# Designing a minibinder for a FeoA-like domain

An arginine stood out on the target surface, projecting from a strand just after a pair of histidines and offering both a positive charge and a long stem to pack against. The target was the ferrous iron transporter FeoA-like domain-containing protein from a Gammaproteobacteria bacterium.

Target sequence: MFTGVNERMSSHPLSDTPVGQKVRLVAISGGKQLSRRLLALGLTVGSELEVLHHRGRGVVVAKQGNRVALGKGIAEKIHAVKLD

Starting binder, 82 residues: SNADEAGLVRFTPGGLVEEPGYYVPPQNLPYAERIIRRYQRRINAVARGELTPEKLDEILRLMEEFEEEMERLIRELEEAQQ

Folding the sequences together gives this model.
């Protein structure tokens, strides 16, 4: 059974991800310092999360019951693919 | 939910603000630090307790406001150098 998601061919920024959509992070396009800061919040490539809320291009996501708010400058740099 | 993990806004007083575009030269840190601390306190206060959709919206609104204030500060400092 195919899930219908190809991580390399269908990724999109978190800022464009609909509320309620579960995703897997596939790339972070900011420098190494952004990646380290996101890792400290539990967010890295391979993380699975759900978008809970948008305001403009900023987002709030849930990962395993924890919430992280991401401003637009960060949310636009995190790329994800749909799950399910 | 865990309010301590709700915020992304981590600001290092030592000269780097991780939101892209907010590097602040050391001589300007006192001005930036005041703004950073004010928004850190506001966001943390909203994030206490249960995170309702209204609180999530307010947190993002405060982050937008913070970004606007930082951009204004940086622009004003750059203009003062001309």
């Amino acid at each position: 059974m195919f899930t219908g998601v190809n991580e390399r061919m269908s990724s999109h920024p978190l800022s464009d991800t609909p509320v309620g959509q579960k995703v897997r992070l596939v790339a972070i396009s900011g420098g190494k310092q952004l990646s380290r800061r996101l890792l400290a919040l539990g967010l890295t490539v391979g993380s699975e999360l759900e978008v809970l809320h948008h305001r403009g291009r900023g987002v709030v996501v849930a990962k395993q019951g924890n919430r992280v708010a991401l401003g637009k400058g960060i949310a636009e740099k995190i790329h994800a693919v749909k799950l399910d | 939910s865990n309010a301590d993990e709700a915020g992304l806004v981590r600001f290092t007083p030592g000269g780097l603000v991780e939101e892209p575009g907010y590097y602040v030269p050391p001589q300007n840190l006192p001005y930036a630090e005041r703004i950073i601390r004010r928004y850190q306190r506001r966001i943390n206060a909203v994030a206490r307790g249960e995170l309702t959709p209204e609180k999530l919206d307010e947190i993002l609104r405060l982050m937008e406001e913070f970004e606007e204030e930082m951009e204004r500060l940086i622009r004003e400092l750059e203009e003062a150098q001309q």

All structures and binding outcomes here were predictions, with no affinity measurements behind them. Each trial made swaps in the reference, the best design so far, and was compared with it. Swapped residues always belonged to the binder, and the partners they touched to the target.

## Trial 1: aspartate in place of Glu5, serine in place of Leu56, tyrosine in place of Leu60

Glu5, in a loop, had no steady partner. On the binder's second helix, Leu56 packed against target His53 and Val60, while Leu60 lay across the target stretch His54, Arg55, Gly58, Val59 and Val60.

Computed binding went down sharply, and no reliable pose emerged. Serine may have removed useful nonpolar surface and tyrosine may have crowded the site, but their effects could not be separated.

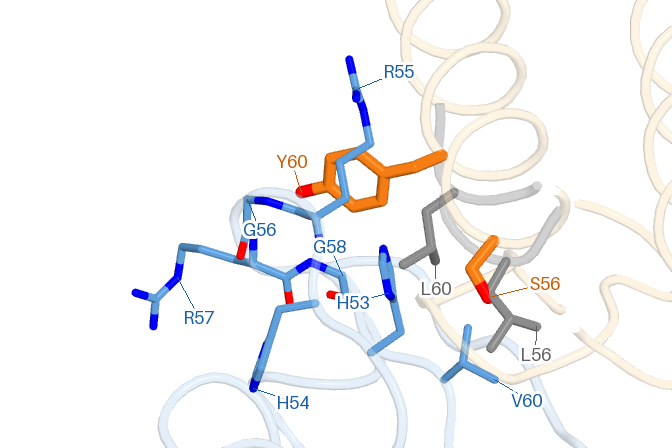
Tyrosine in place of Leu60 and serine in place of Leu56, overlaid on the earlier pose near target His53, Arg55 and Val60, with old side chains gray, new ones orange and target residues blue. Throughout, dashed lines are the polar contacts of just the one model drawn; some don't hold up in repeat predictions, and the text doesn't count them.

## Trial 2: tryptophan in place of Leu60, aspartate in place of Glu67

Leu60 occupied the same patch, and Glu67, farther along its helix, grazed target Gly71 and Lys72.

The variant ranked far worse, with no dependable placement. Tryptophan's large, rigid rings plausibly fitted poorly where leucine lay close to the target backbone.

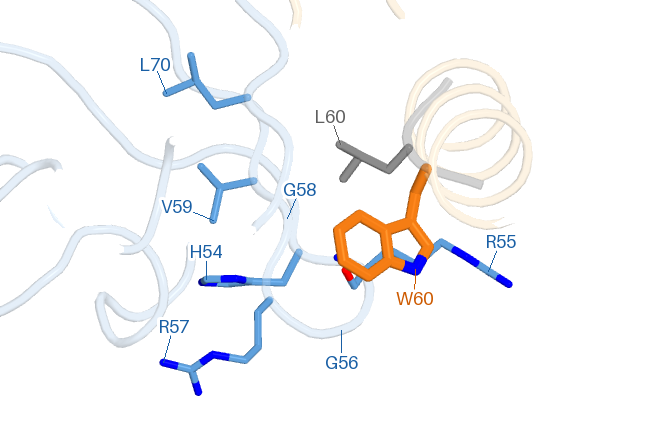
Tryptophan in place of Leu60, overlaid on the earlier pose near target Arg55, Gly58 and Leu70.

## Trial 3: aspartate in place of Glu5, tyrosine in place of Phe11, lysine in place of Glu18

Neither Glu5 nor the strand residues Phe11 and Glu18 held a steady contact.

Predicted binding stayed about level, so the reference stood. In a shifted pose, Asp5 brushed target Arg37, Tyr11 brushed Ala69, and Lys18 remained free, while binder Leu8 lost its packing on Leu41. Tolerance of Asp5 here pointed suspicion toward the helix swaps in trial 1.

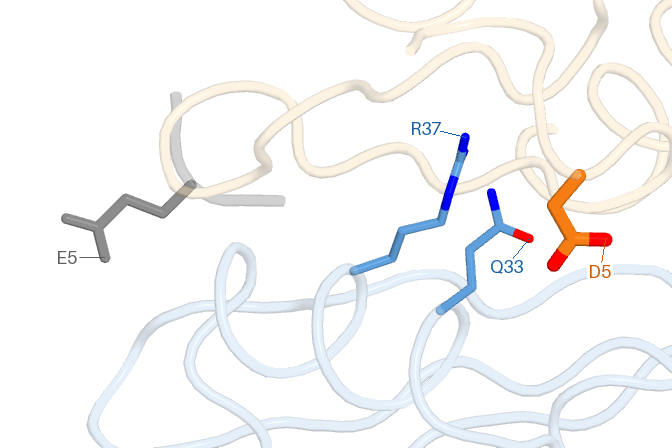
Aspartate in place of Glu5 near target Gln33 and Arg37, with the old binder overlaid on the new pose.

## Trial 4: glutamine in place of Glu18, asparagine in place of Asp57, lysine in place of Glu64

Glu18 had no steady partner. On the second helix, Asp57 packed against and hydrogen-bonded to target His53, and both Asp57 and Glu64 formed salt bridges with Arg55.

The design was predicted to bind far worse, and its pose was uncertain. Neutralizing one acid and reversing the other probably made the helix a poor match for the arginine.

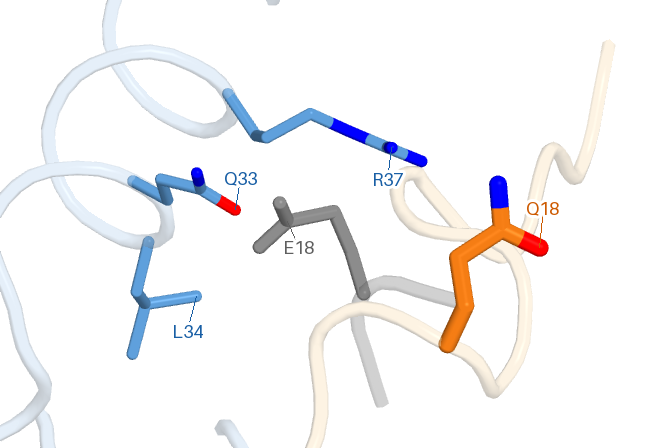
Glutamine in place of Glu18, overlaid on the earlier pose near target Gln33, Leu34 and Arg37.

## Trial 5: glutamate in place of Arg10, serine in place of Glu18, tyrosine in place of Leu60

Arg10, on the first strand, skimmed target Ala40 and Leu41. Glu18 was free, and Leu60 covered the patch around Gly58.

Computed binding fell steeply, leaving no trustworthy pose. Tyr60 had now accompanied a large drop with Leu56 intact, which strengthened the case against it.

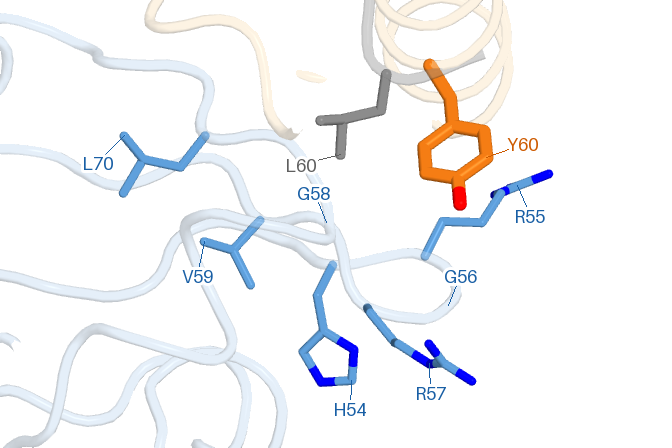
Tyrosine in place of Leu60 beside target Arg55, Gly58 and Val59.

## Trial 6: glutamate in place of Ala6, lysine in place of Glu64

Ala6 sat in a loop without steady contact, while Glu64 packed and paired with target Arg55.

This pair ranked much worse and could not be placed with confidence. Lys64, shared with trial 4, may have repelled the arginine, though Glu6 could have contributed.

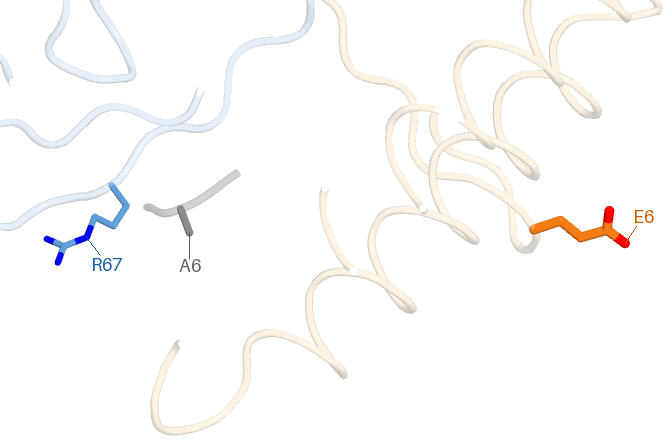
Glutamate in place of Ala6, overlaid on the earlier pose near target Arg67.

## Trial 7: leucine in place of Phe11, leucine in place of Tyr23

Neither aromatic residue, Phe11 on the first strand or Tyr23 in a loop, touched the target steadily.

Computed binding went up, and the variant became the reference. Leu11 grazed target Ala69, and Leu23 packed against Arg37. An arginine's hydrocarbon stem can suit leucine, although neither swap was tested alone.

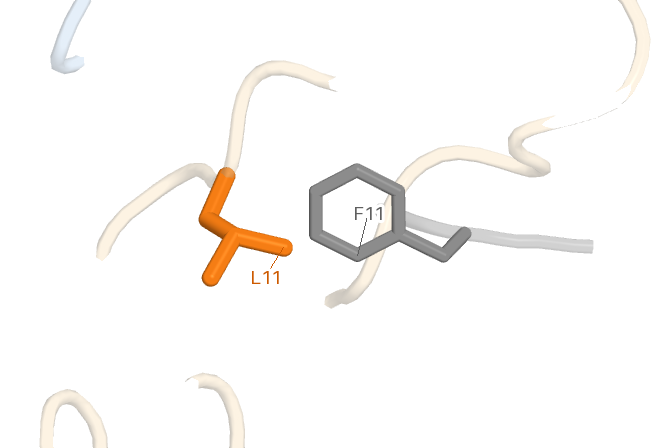
Leucine in place of Phe11, with the old binder overlaid on the new pose and no target residue close enough to draw.

## Trial 8: lysine in place of Leu11, asparagine in place of Glu18, histidine in place of Leu60

Leu11 lightly touched target Ala69, Glu18 lightly touched Leu41, and Leu60 held its usual patch.

The ranking was far worse, with no settled pose. Histidine's polar ring may have been a poor substitute for leucine, and Lys11 added a charge near a nonpolar partner.

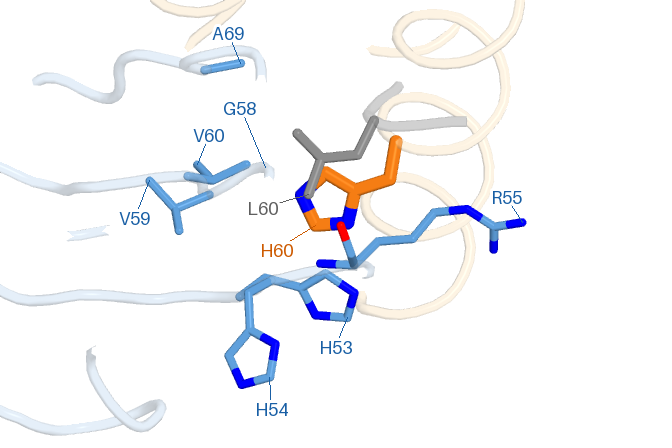
Histidine in place of Leu60, overlaid on the earlier pose near target His53, Arg55 and Val60.

## Trial 9: isoleucine in place of Leu23, isoleucine in place of Leu51

Both leucines lay in loops, Leu23 against target Arg37 and Leu51 just reaching Arg67.

The variant was predicted to bind worse. Ile23 left Arg37 and only brushed Gln33. Yet Ile51 packed on Arg67, and binder Glu5 and Leu11 gained packing on Gln33 and Ala69, respectively, so the contacts did not readily explain the decline.

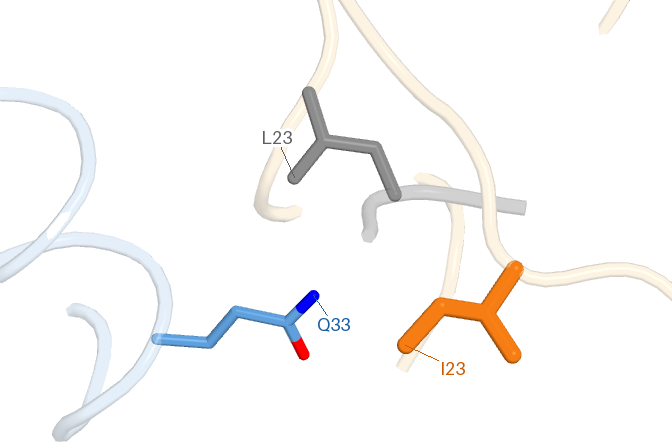
Isoleucine in place of Leu23 near target Gln33, with the old binder overlaid on the new pose.

## Trial 10: histidine in place of Arg10, glutamate in place of Leu23, arginine in place of Ala45

Leu23 rested on target Arg37. Arg10 now lacked a steady partner, as did Ala45 in the first helix.

The ranking hardly moved, and the reference was retained. His10 packed on target Leu41, Glu23 grazed Gln33, and Arg45 stayed free. Either gains offset losses, or leucine's contact with Arg37 mattered little.

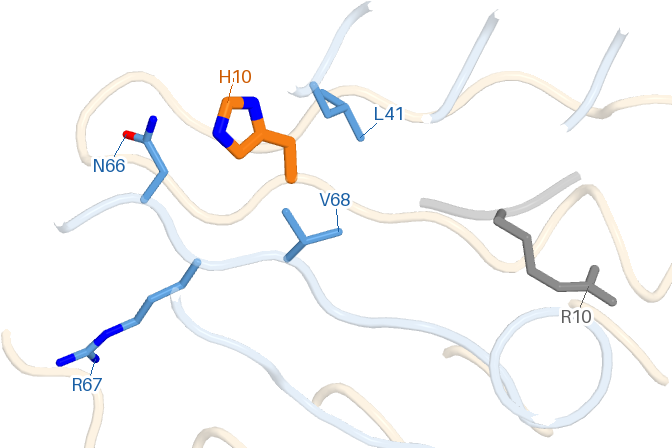
Histidine in place of Arg10 near target Leu41, Arg67 and Val68, with the old binder overlaid on the new pose.

## Trial 11: phenylalanine in place of Asp4, valine in place of Gly7

Both positions lay in the N-terminal loop, without steady contacts.

Computed binding was essentially unchanged, and neither swap was kept. Phe4 packed on target Arg67 and Ala69, Val7 found no partner, and binder Leu23 lost Arg37. The aromatic contact apparently brought no net benefit.

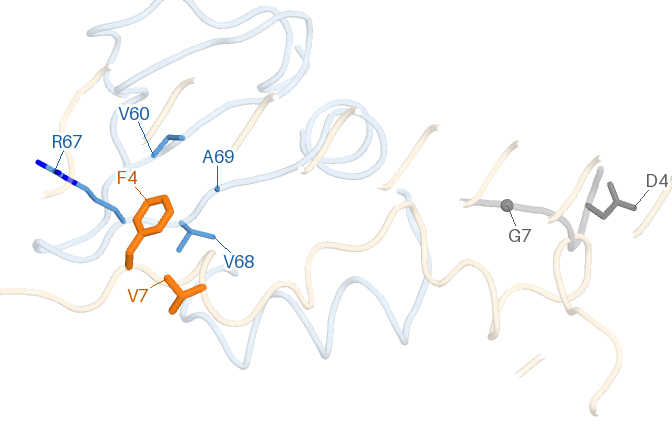
Valine in place of Gly7 and phenylalanine in place of Asp4 near target Arg67 and Ala69, with the old binder overlaid on the new pose.

## Trial 12: glycine in place of Ala6, valine in place of Gly7, leucine in place of Val9

These residues, running from the loop into the first strand, had no steady partners.

The design ranked better and became the reference. Val7 and Leu9 made backbone-to-backbone hydrogen bonds with target Gly71 and Ala69, respectively, and Gly6 grazed Ile74. Binder Asn2 and Ala3 gained backbone hydrogen bonds to Lys77, with Ala3 also packing on Gly30.

The segment seemed to have paired along the target strand. Val7 had not achieved this in trial 11, so it probably needed its new neighbors.

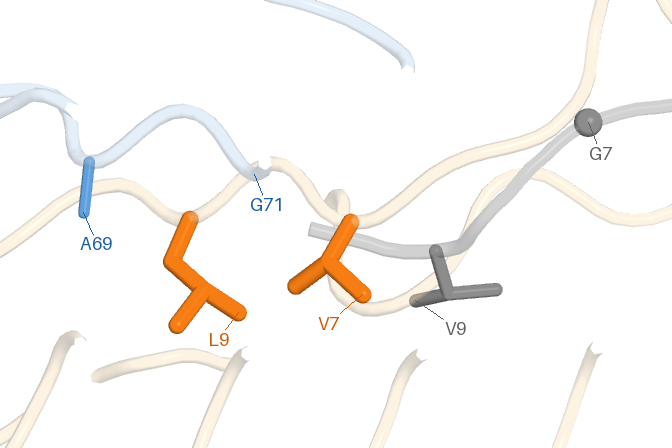
Valine in place of Gly7 and leucine in place of Val9 beside target Ala69 and Gly71, with the old binder overlaid on the new pose.

## Trial 13: isoleucine in place of Ala3, arginine in place of Asp4, phenylalanine in place of Gly6

Ala3 packed on target Gly30 and made backbone hydrogen bonds to Gly31 and Lys77. Asp4 now hydrogen-bonded to the backbone of Gly31, Gln33 and Leu34, while Gly6 brushed Ile74.

Computed binding went down. Phe6 packed on target Leu34, Ile74 and Lys77, but Ile3 and Arg4 had no steady contacts. Binder Asn2 and Glu5 lost their bonds to Lys77, and Pro20 left Arg37. The added bulk may have displaced the loop.

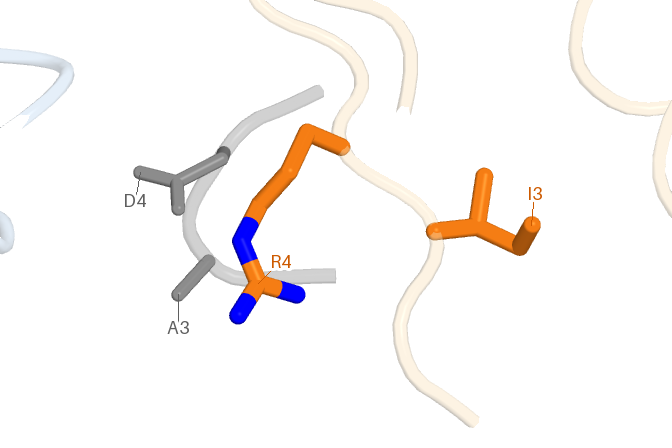
Arginine in place of Asp4 and isoleucine in place of Ala3, with the old binder overlaid on the new pose and no target residue within drawing range.

## Trial 14: proline in place of Asp4, valine in place of Pro20, tyrosine in place of Leu23

Asp4 bonded to the target backbone around Gln33. The loop residue Pro20 packed on Arg37, and Leu23 on Gln33, Leu34 and Arg37.

This combination ranked worse. Pro4 only grazed target Lys77, Val20 lost contact, and Tyr23 merely brushed Gln33. Binder Asn2 and Ala3 also lost their Lys77 bonds. Loosening both loops at once was a possible cause.

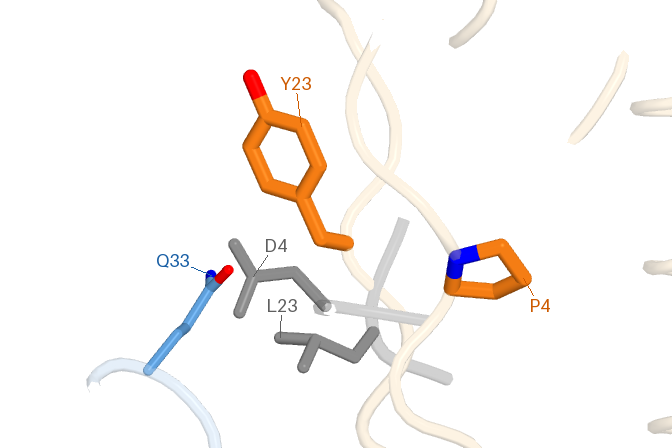
Proline in place of Asp4 and tyrosine in place of Leu23 near target Gln33, with the old binder overlaid on the new pose.

## Trial 15: methionine in place of Ala3, tyrosine in place of Asp4, glutamate in place of Leu60

Ala3 and Asp4 held their contacts around target Gly31. Leu60's patch now included His53.

Predicted binding was far worse, and no convincing pose was found. Despite nearby target Arg55, glutamate probably paid a penalty for burying its charge, though the loop swaps clouded that reading.

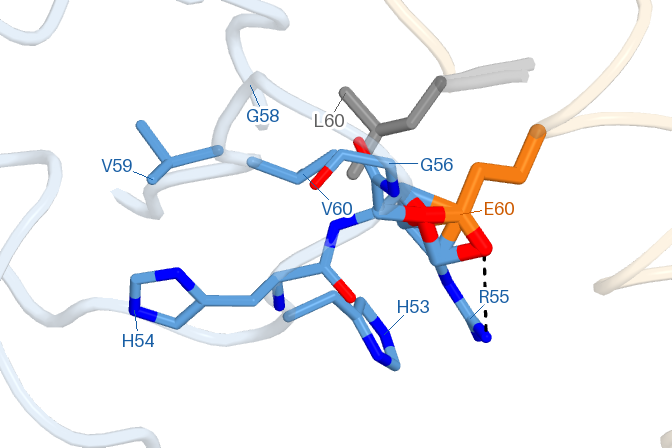
Glutamate in place of Leu60 beside target His53, Arg55 and Val60.

## Trial 16: phenylalanine in place of Asp4, arginine in place of Glu33, leucine in place of Gln40

Asp4 bonded to the backbone of target Gly31, Gln33 and Leu34. Glu33 and Gln40, in the binder's first helix, had no steady partners.

The variant was predicted to bind better and became the reference. None of the new side chains made steady contact. Binder Gly6 gained a backbone hydrogen bond to target Arg37, while Asn2 and Ala3 lost their Lys77 bonds. The contacts left the gain largely unexplained, but suggested that anchoring the extreme N-terminus was dispensable.

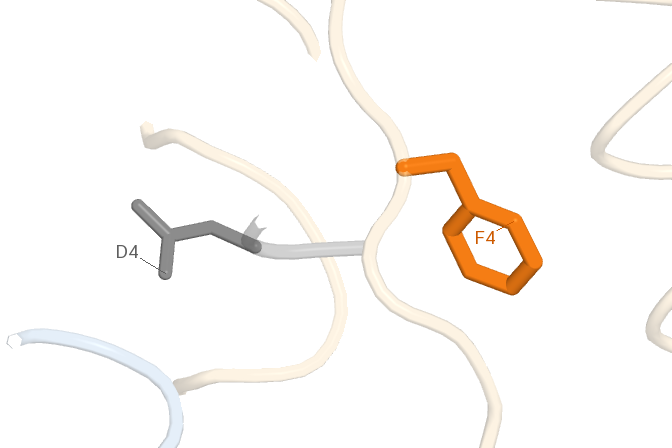
Phenylalanine in place of Asp4, with the old binder overlaid on the new pose and no target residue near enough to show.

## The resulting design

The best design came from trial 16 and combined its swaps with those of trials 7 and 12. It ranked far better than the start, with a confidently predicted interface.

Final sequence: SNAFEGVLLRLTPGGLVEEPGYLVPPQNLPYARRIIRRYLRRINAVARGELTPEKLDEILRLMEEFEEEMERLIRELEEAQQ

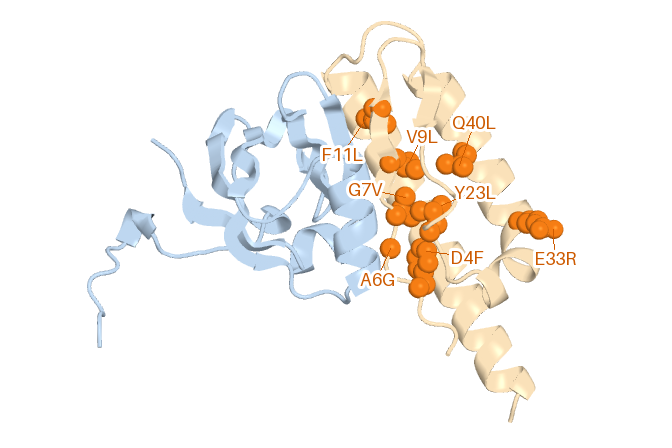
The final complex, with the target pale blue, the binder pale orange and side chains that differ from the start shown as orange spheres.

## What the predictions favored

On the binder's second helix, the predictions favored leucine at position 60, over target Gly58 and its neighbors. Every variant with an aromatic, polar or charged residue there ranked far worse, although each carried other swaps. Nonpolar Leu56 and Met63 extended the packing to target His53, Val60, Ala69 and Leu70. Acidic Asp57 suited target His53 and Arg55. Lysine at binder position 64 looked best avoided, even though Glu64's salt bridge was absent from the final interface.

Along the first strand and its preceding loop, the favored arrangement paired the backbones of binder Val7, Leu9 and Leu11 with target Gly71, Ala69 and Arg67, respectively. Binder Leu8 supplied a nonpolar side chain against target Leu38, Leu41, Leu70 and Ile74. Target Arg37 received a salt bridge from Glu5, a backbone hydrogen bond from Gly6 and packing from Tyr22. Variants with glutamate or phenylalanine at position 6 ranked worse, tentatively favoring a small residue there.

Overall, the predictions favored backbone pairing, well-fitted aliphatic side chains and acids facing the target's arginines, and argued most consistently against disturbing binder Leu60.